User: The site on this colicin D immunity protein domain-containing protein poses a chemical problem: its helices mix nonpolar side chains with many carboxylates, which are costly to bury without partners.

The target is MFEKIMNYIKEFLEDTPKDIYEFSIILEDALVDDYDEMHNEQPKATEILADETPDICASAEPGMKPDEIEDFKRKLKIEYDKAMKAVV

The starting minibinder is SRRLRAESLERDGDRFTLRLVDPATGDSITIRFDGSEVVGVESRGLSADEAAAIAAEASRFLAFSLRRFPFDEDGRRRLMKRLSFRANLALARQ

In silico complex, binder last:
Amino acid sequence: MFEKIMNYIKEFLEDTPKDIYEFSIILEDALVDDYDEMHNEQPKATEILADETPDICASAEPGMKPDEIEDFKRKLKIEYDKAMKAVV
Amino acid sequence: SRRLRAESLERDGDRFTLRLVDPATGDSITIRFDGSEVVGVESRGLSADEAAAIAAEASRFLAFSLRRFPFDEDGRRRLMKRLSFRANLALARQ
Repeated sequence: MFEKIMNYIKEFLEDTPKDIYEFSIILEDALVDDYDEMHNEQPKATEILADETPDICASAEPGMKPDEIEDFKRKLKIEYDKAMKAVV
Repeated sequence: SRRLRAESLERDGDRFTLRLVDPATGDSITIRFDGSEVVGVESRGLSADEAAAIAAEASRFLAFSLRRFPFDEDGRRRLMKRLSFRANLALARQ
């Protein structure tokens, strides 16, 4: 589960769709629904990811401007990289 | 570890009442909002610091959520799940 969620984030960062609002909804729902399984697999990496990533997702709105999208991506990449460094 | 679950989230105009309960222990917290501002906190089995942390986290997230999706049956259910999750993160940080 942890790898699946991290790959979903990675694919978004590599090839960002036009509708980041839908991505933000799906990712936050996944973090809520799958947290326990992710935490069992990668305790520290999951705690790091869950710290700021839900807030990043919550900031997304329909019709975001290009600079707001790039800011969203920048914040998400920071959290992705932090979580990956804590993988055991 | 304690695990709070949102038992109810009620809306009356701009006012919200959130109740969270740990089903294993009966520990609970009720938070009343005017808009996104906390106007009342009542708890059982939680420290004052724990209750305050949960209320602050819930307030911040509620402010974000009111812009994102309608408060219909699906939106209420989604918001309750997300509030439970955030409350448990706030509790774990204590």

How does it meet that surface?

Advisor: Mainly through two helices. Binder Arg60, Arg67 and Arg68 in the first, and Arg78, Lys81, Arg82, Arg86 and Arg93 in the second, form salt bridges. Binder Phe64 rests on target Ala58, and binder Phe85 on target Val32 and Tyr35. All structures and outcomes here are computed, with no experimental backing. Each mutant is compared with its parent, the best design so far.

User: Is F61L/F69V a gain-of-affinity pair of substitutions?

Advisor: No, predicted affinity is about unchanged. In the binder's first helix, Leu61 only grazes target Glu28, where phenylalanine packed. Loop residue 69 loses a faint contact with target Ile25. Neither ring seems essential here, and the parent stays.

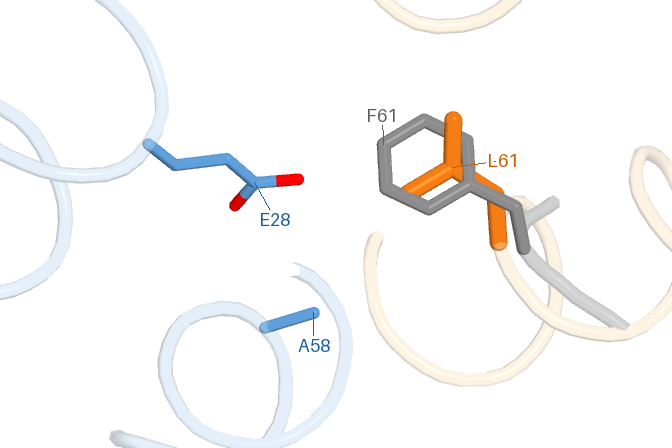
F61L near target Glu28 and Ala58, with the old side chain gray, the new one orange and target residues blue. Throughout, dashed lines are the polar contacts of just the one model drawn; a bond that most other predictions lack is treated as absent in the text.

User: How does A24R/L83F compare with the parent?

Advisor: It matches the parent closely in predicted affinity and is not kept. Neither binder position, 24 in a loop or 83 in the second helix, steadily contacts the target before or after.

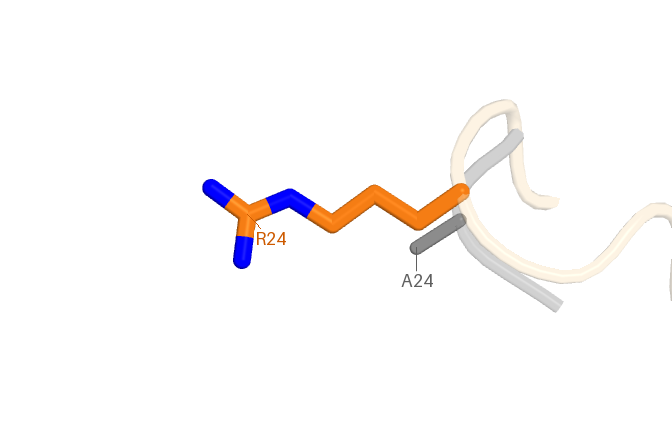
A24R, with no target residue close enough to draw.

User: Does R67G leave the target bound more firmly?

Advisor: No, about as firmly in the prediction. Glycine removes the first helix's salt bridge to target Glu61, suggesting that this parent can spare it. The substitution is not kept.

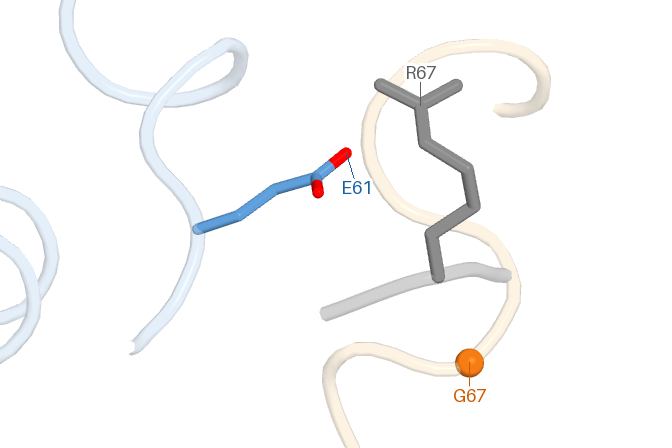
R67G beside target Glu61.

User: Is F85Y neutral for binding?

Advisor: No, it is predicted to be strongly detrimental. Binder Phe85 lies against target Val32 and Tyr35, whereas the mutant cannot be placed reliably. The added hydroxyl may suit this nonpolar patch poorly.

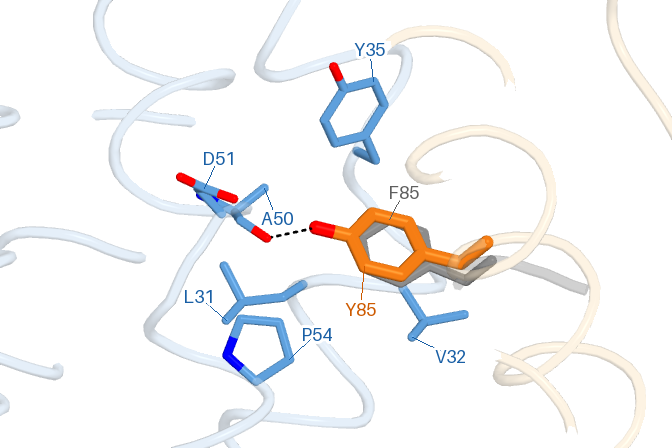
F85Y with target Val32, Tyr35, Ala50 and Pro54.

User: Does R78K disrupt association?

Advisor: No, predicted association is promoted, and this mutant becomes the parent. Lysine keeps the second helix's salt bridge to target Asp29. Binder Lys81 gains contacts with target Asp29 and Val32, and binder Phe85 with target Leu31. Perhaps the smaller cation lets its neighbors settle closer.

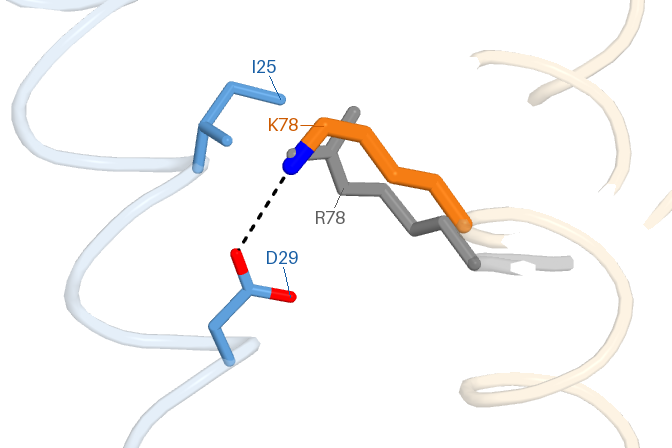
R78K near target Ile25 and Asp29.

User: How does F69R/R82H fare?

Advisor: It fares far better in the prediction and becomes the parent. Binder loop residue 69 trades packing on target Ile25 for salt bridges to Glu28 and Asp29. Binder Arg82 previously bridged those acids; His82 instead packs against target Glu28 and Val32 and hydrogen-bonds to Asp29. The contacts just gained by binder Lys81 and Phe85 disappear. The loop plausibly takes over charge pairing while histidine fits the adjacent surface, but neither substitution can be credited alone.

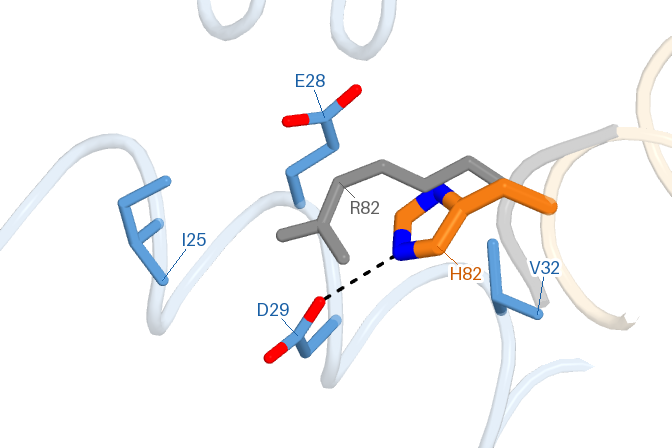
R82H with target Ile25, Glu28, Asp29 and Val32.

User: Does K81R/F85Y gain affinity?

Advisor: No, predicted affinity falls sharply. The binder adopts a different pose: residue 81 loses its salt bridge to target Asp33, and residue 85 leaves target Val32 and Tyr35 for Tyr21 and Ala58. This fits the earlier trouble with tyrosine, although either substitution could contribute.

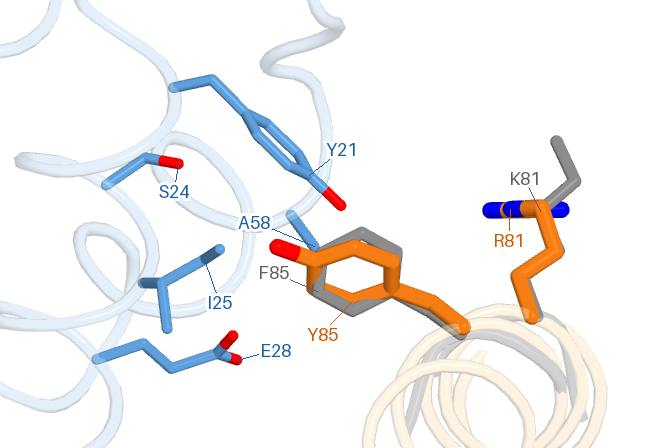
K81R/F85Y, with the old binder laid onto the new pose, near target Tyr21, Glu28 and Ala58.

User: How does F85L compare in affinity?

Advisor: It is predicted to fall far short of the parent. Binder Leu85 still touches target Val32 and Tyr35, while binder Arg68 loses a backbone hydrogen bond to target Tyr21. Being nonpolar is apparently insufficient; a broad, flat ring may fill the patch better.

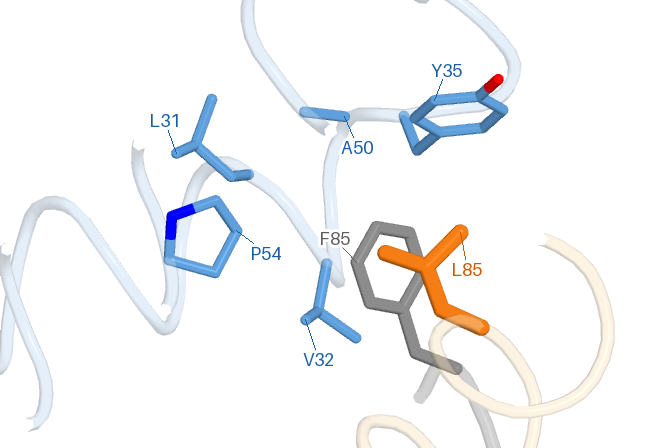
F85L with target Leu31, Val32, Tyr35 and Pro54.

User: Does G75A/K81R hold the target more firmly?

Advisor: No, much less firmly, as modelled. In the binder's second helix, residue 75 makes no steady contact either way, and Arg81 retains lysine's salt bridge to target Asp33. The contacts do not explain the loss.

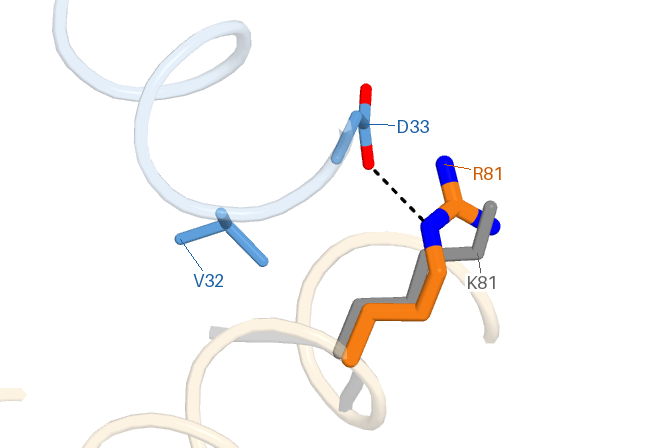
K81R beside target Val32 and Asp33.

User: Is H82Y a neutral change?

Advisor: No, it is very detrimental to predicted binding. Tyrosine keeps the hydrogen bond to target Asp29 and the contact with Val32, but stops packing against Glu28. Binder Phe64 loses target Ser59, and binder Arg68 loses a hydrogen bond to the target's Ala60 backbone. The larger ring may shift the first helix out of place.

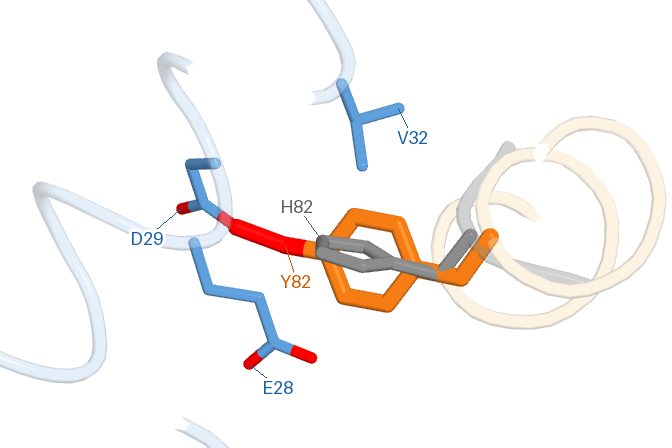
H82Y with target Glu28, Asp29 and Val32.

User: Does R69E/R86K disrupt association?

Advisor: Yes, predicted association is severely disrupted. Binder residue 69 loses its bridges to target Glu28 and Asp29. In the second helix, Lys86 retains target Asp55 but, unlike arginine, misses Glu28. Withdrawing cations from these acids while adding a carboxylate probably hurts, though the two effects cannot be separated.

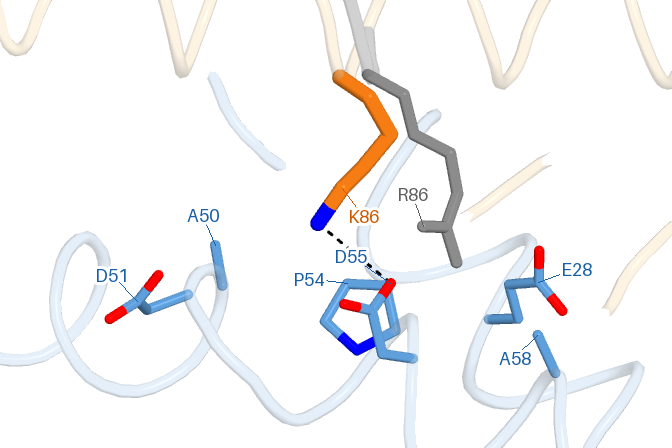
R86K with target Glu28, Pro54 and Asp55.

User: How does R67Y fare against the target?

Advisor: It is predicted to fare far worse. The bridge to target Glu61 goes, as does binder Phe64's contact with target Ser59. Glycine lost that bridge harmlessly in an earlier parent, so tyrosine's bulk or the changed background may be responsible.

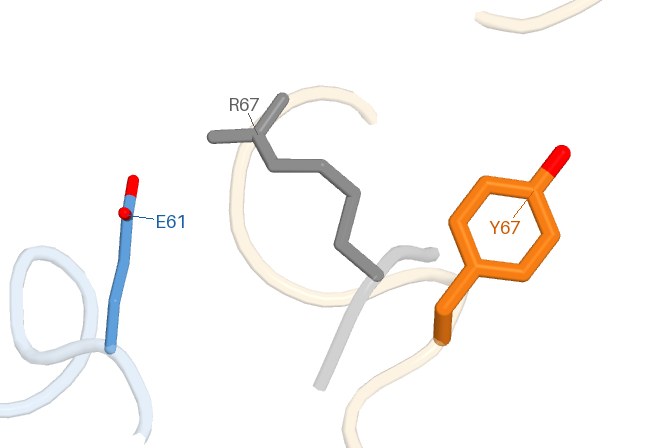
R67Y beside target Glu61.

User: Is F61V a gain-of-affinity substitution?

Advisor: No, it greatly reduces computed affinity. Binder Phe61 only brushes target Glu28, valine makes no steady contact, and binder Phe64 again loses target Ser59. Leucine was tolerated in an earlier pair, so valine, with its branch next to the backbone, may support the first helix less well.

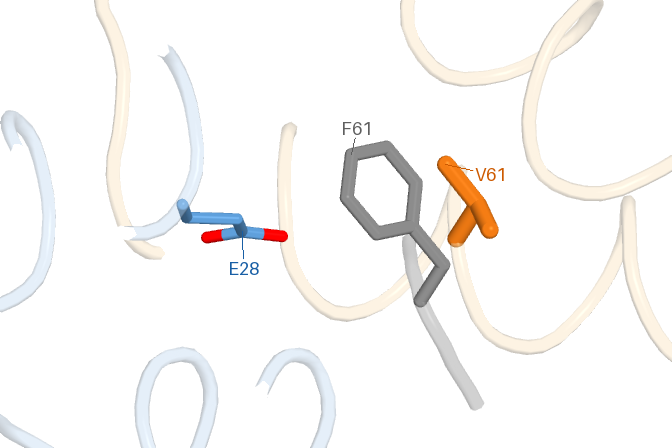
F61V near target Glu28.

User: How does E57K/F85Y measure up to the parent?

Advisor: It falls far short in the prediction. In the first helix, Lys57 turns a like-charge approach to target Asp55 into a salt bridge. Binder Tyr85 retains target Val32 and Tyr35, adds Pro54 and hydrogen-bonds to the Ala50 backbone, while binder Arg93 loses its bond to the target's Asp51 backbone. Attractive new contacts evidently guarantee nothing. Tyrosine is the likelier culprit given its earlier results, but E57K is untested alone.

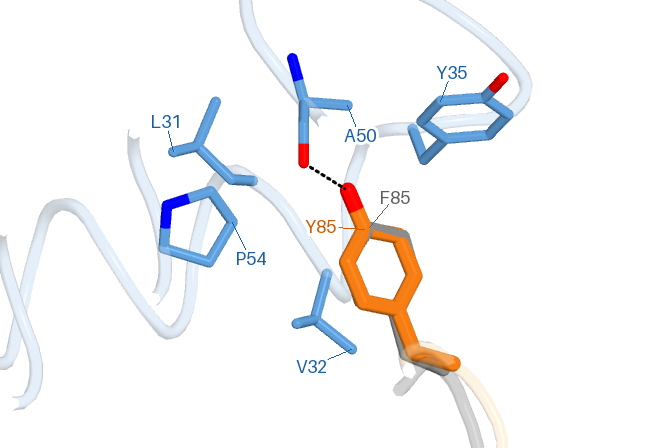
F85Y with target Val32, Tyr35, Ala50 and Pro54.

User: Is the target bound more firmly with R69N?

Advisor: No, far less firmly in the model. The short, neutral asparagine loses the loop's bridges to target Glu28 and Asp29, and a new hydrogen bond from binder His82 to target Glu28 does not compensate. This single substitution suggests that the parent depends on a cation reaching both acids.

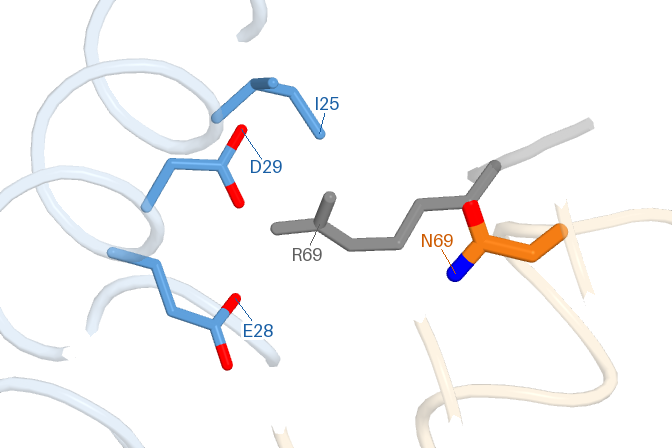
R69N with target Ile25, Glu28 and Asp29.

User: Is L83F alone neutral for binding?

Advisor: No, it is predicted to be beneficial, and this mutant becomes the parent. Binder residue 83 still has no steady target contact, but nearby Phe85 gains packing against target Pro54. The effect may be indirect, through the seating of the second helix. Its earlier lack of benefit could reflect the accompanying A24R or the different parent.

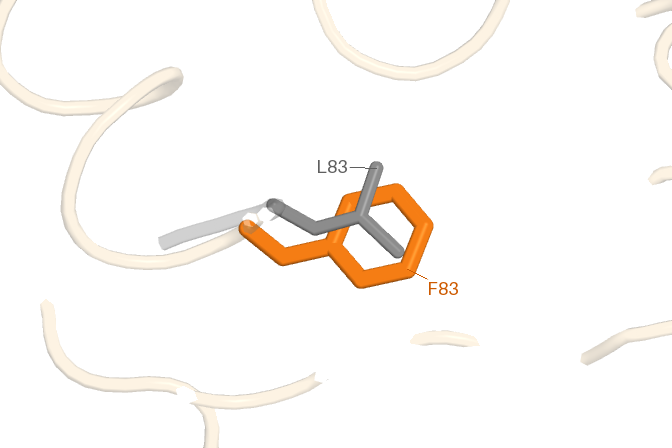
L83F, with no target residue close enough to draw.

User: Does R69E/K78R disrupt association?

Advisor: No, predicted association is essentially unaffected, and the parent stays. Binder residue 69 gives up target Ile25, Glu28 and Asp29. Binder Arg78, however, packs on that isoleucine and bridges both acids, where lysine only skimmed target Asp29. Arginine at 78 seems to take over the loop's job, which would explain why losing Arg69 is tolerated here.

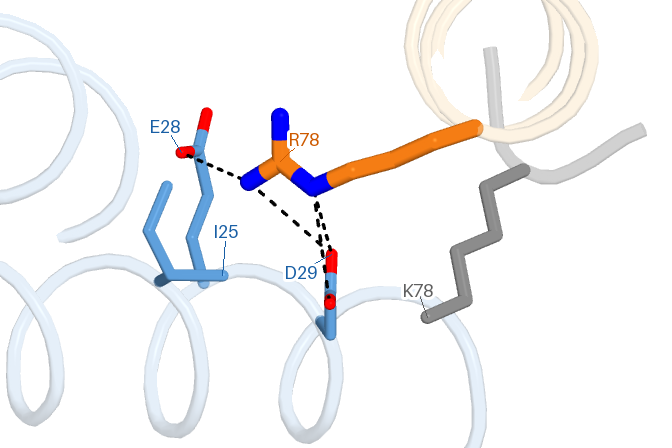
K78R with target Ile25, Glu28 and Asp29.

User: Which design is best overall?

Advisor: The one carrying F69R/R78K/R82H/L83F, which is predicted to be far better than the start and has a confidently modelled interface.

Its sequence is SRRLRAESLERDGDRFTLRLVDPATGDSITIRFDGSEVVGVESRGLSADEAAAIAAEASRFLAFSLRRRPFDEDGRRKLMKHFSFRANLALARQ

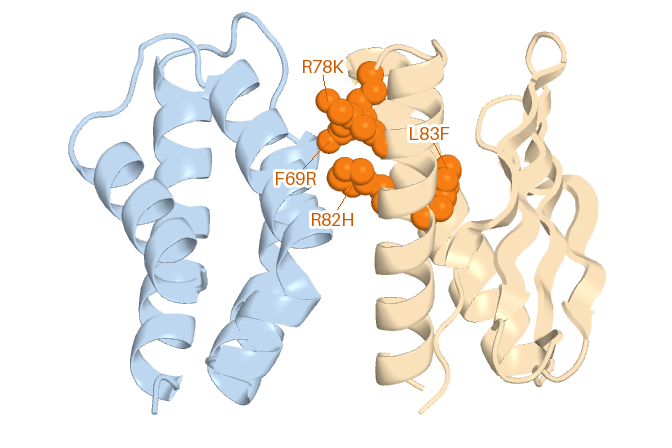
The final complex, with the target pale blue, the binder pale orange and side chains that differ from the start as orange spheres.

User: What does this target want from a binder?

Advisor: The predictions favor an arginine that reaches target Glu28 and Asp29, supplied from binder position 69 or, apparently, 78. Alongside it they favor a compact polar ring, histidine, at 82, and phenylalanine at 85 against target Val32, Tyr35 and Pro54. Binder Phe83 seems to help indirectly.

Around this center, the best design keeps Arg86 between target Glu28 and Asp55, Lys81 on target Asp33, and Arg93 on target Asp51. Its first helix supplies Phe64 against target Ala58 and Ser59, and Arg68, which bridges target Glu28 and hydrogen-bonds to the target backbone. None of these five is varied alone, so their importance is inferred mainly from contacts.

The predictions disfavor tyrosine or leucine at binder position 85, tyrosine at 82 or 67, valine at 61, the G75A/K81R pair, and removing Arg69 without another arginine to take its place.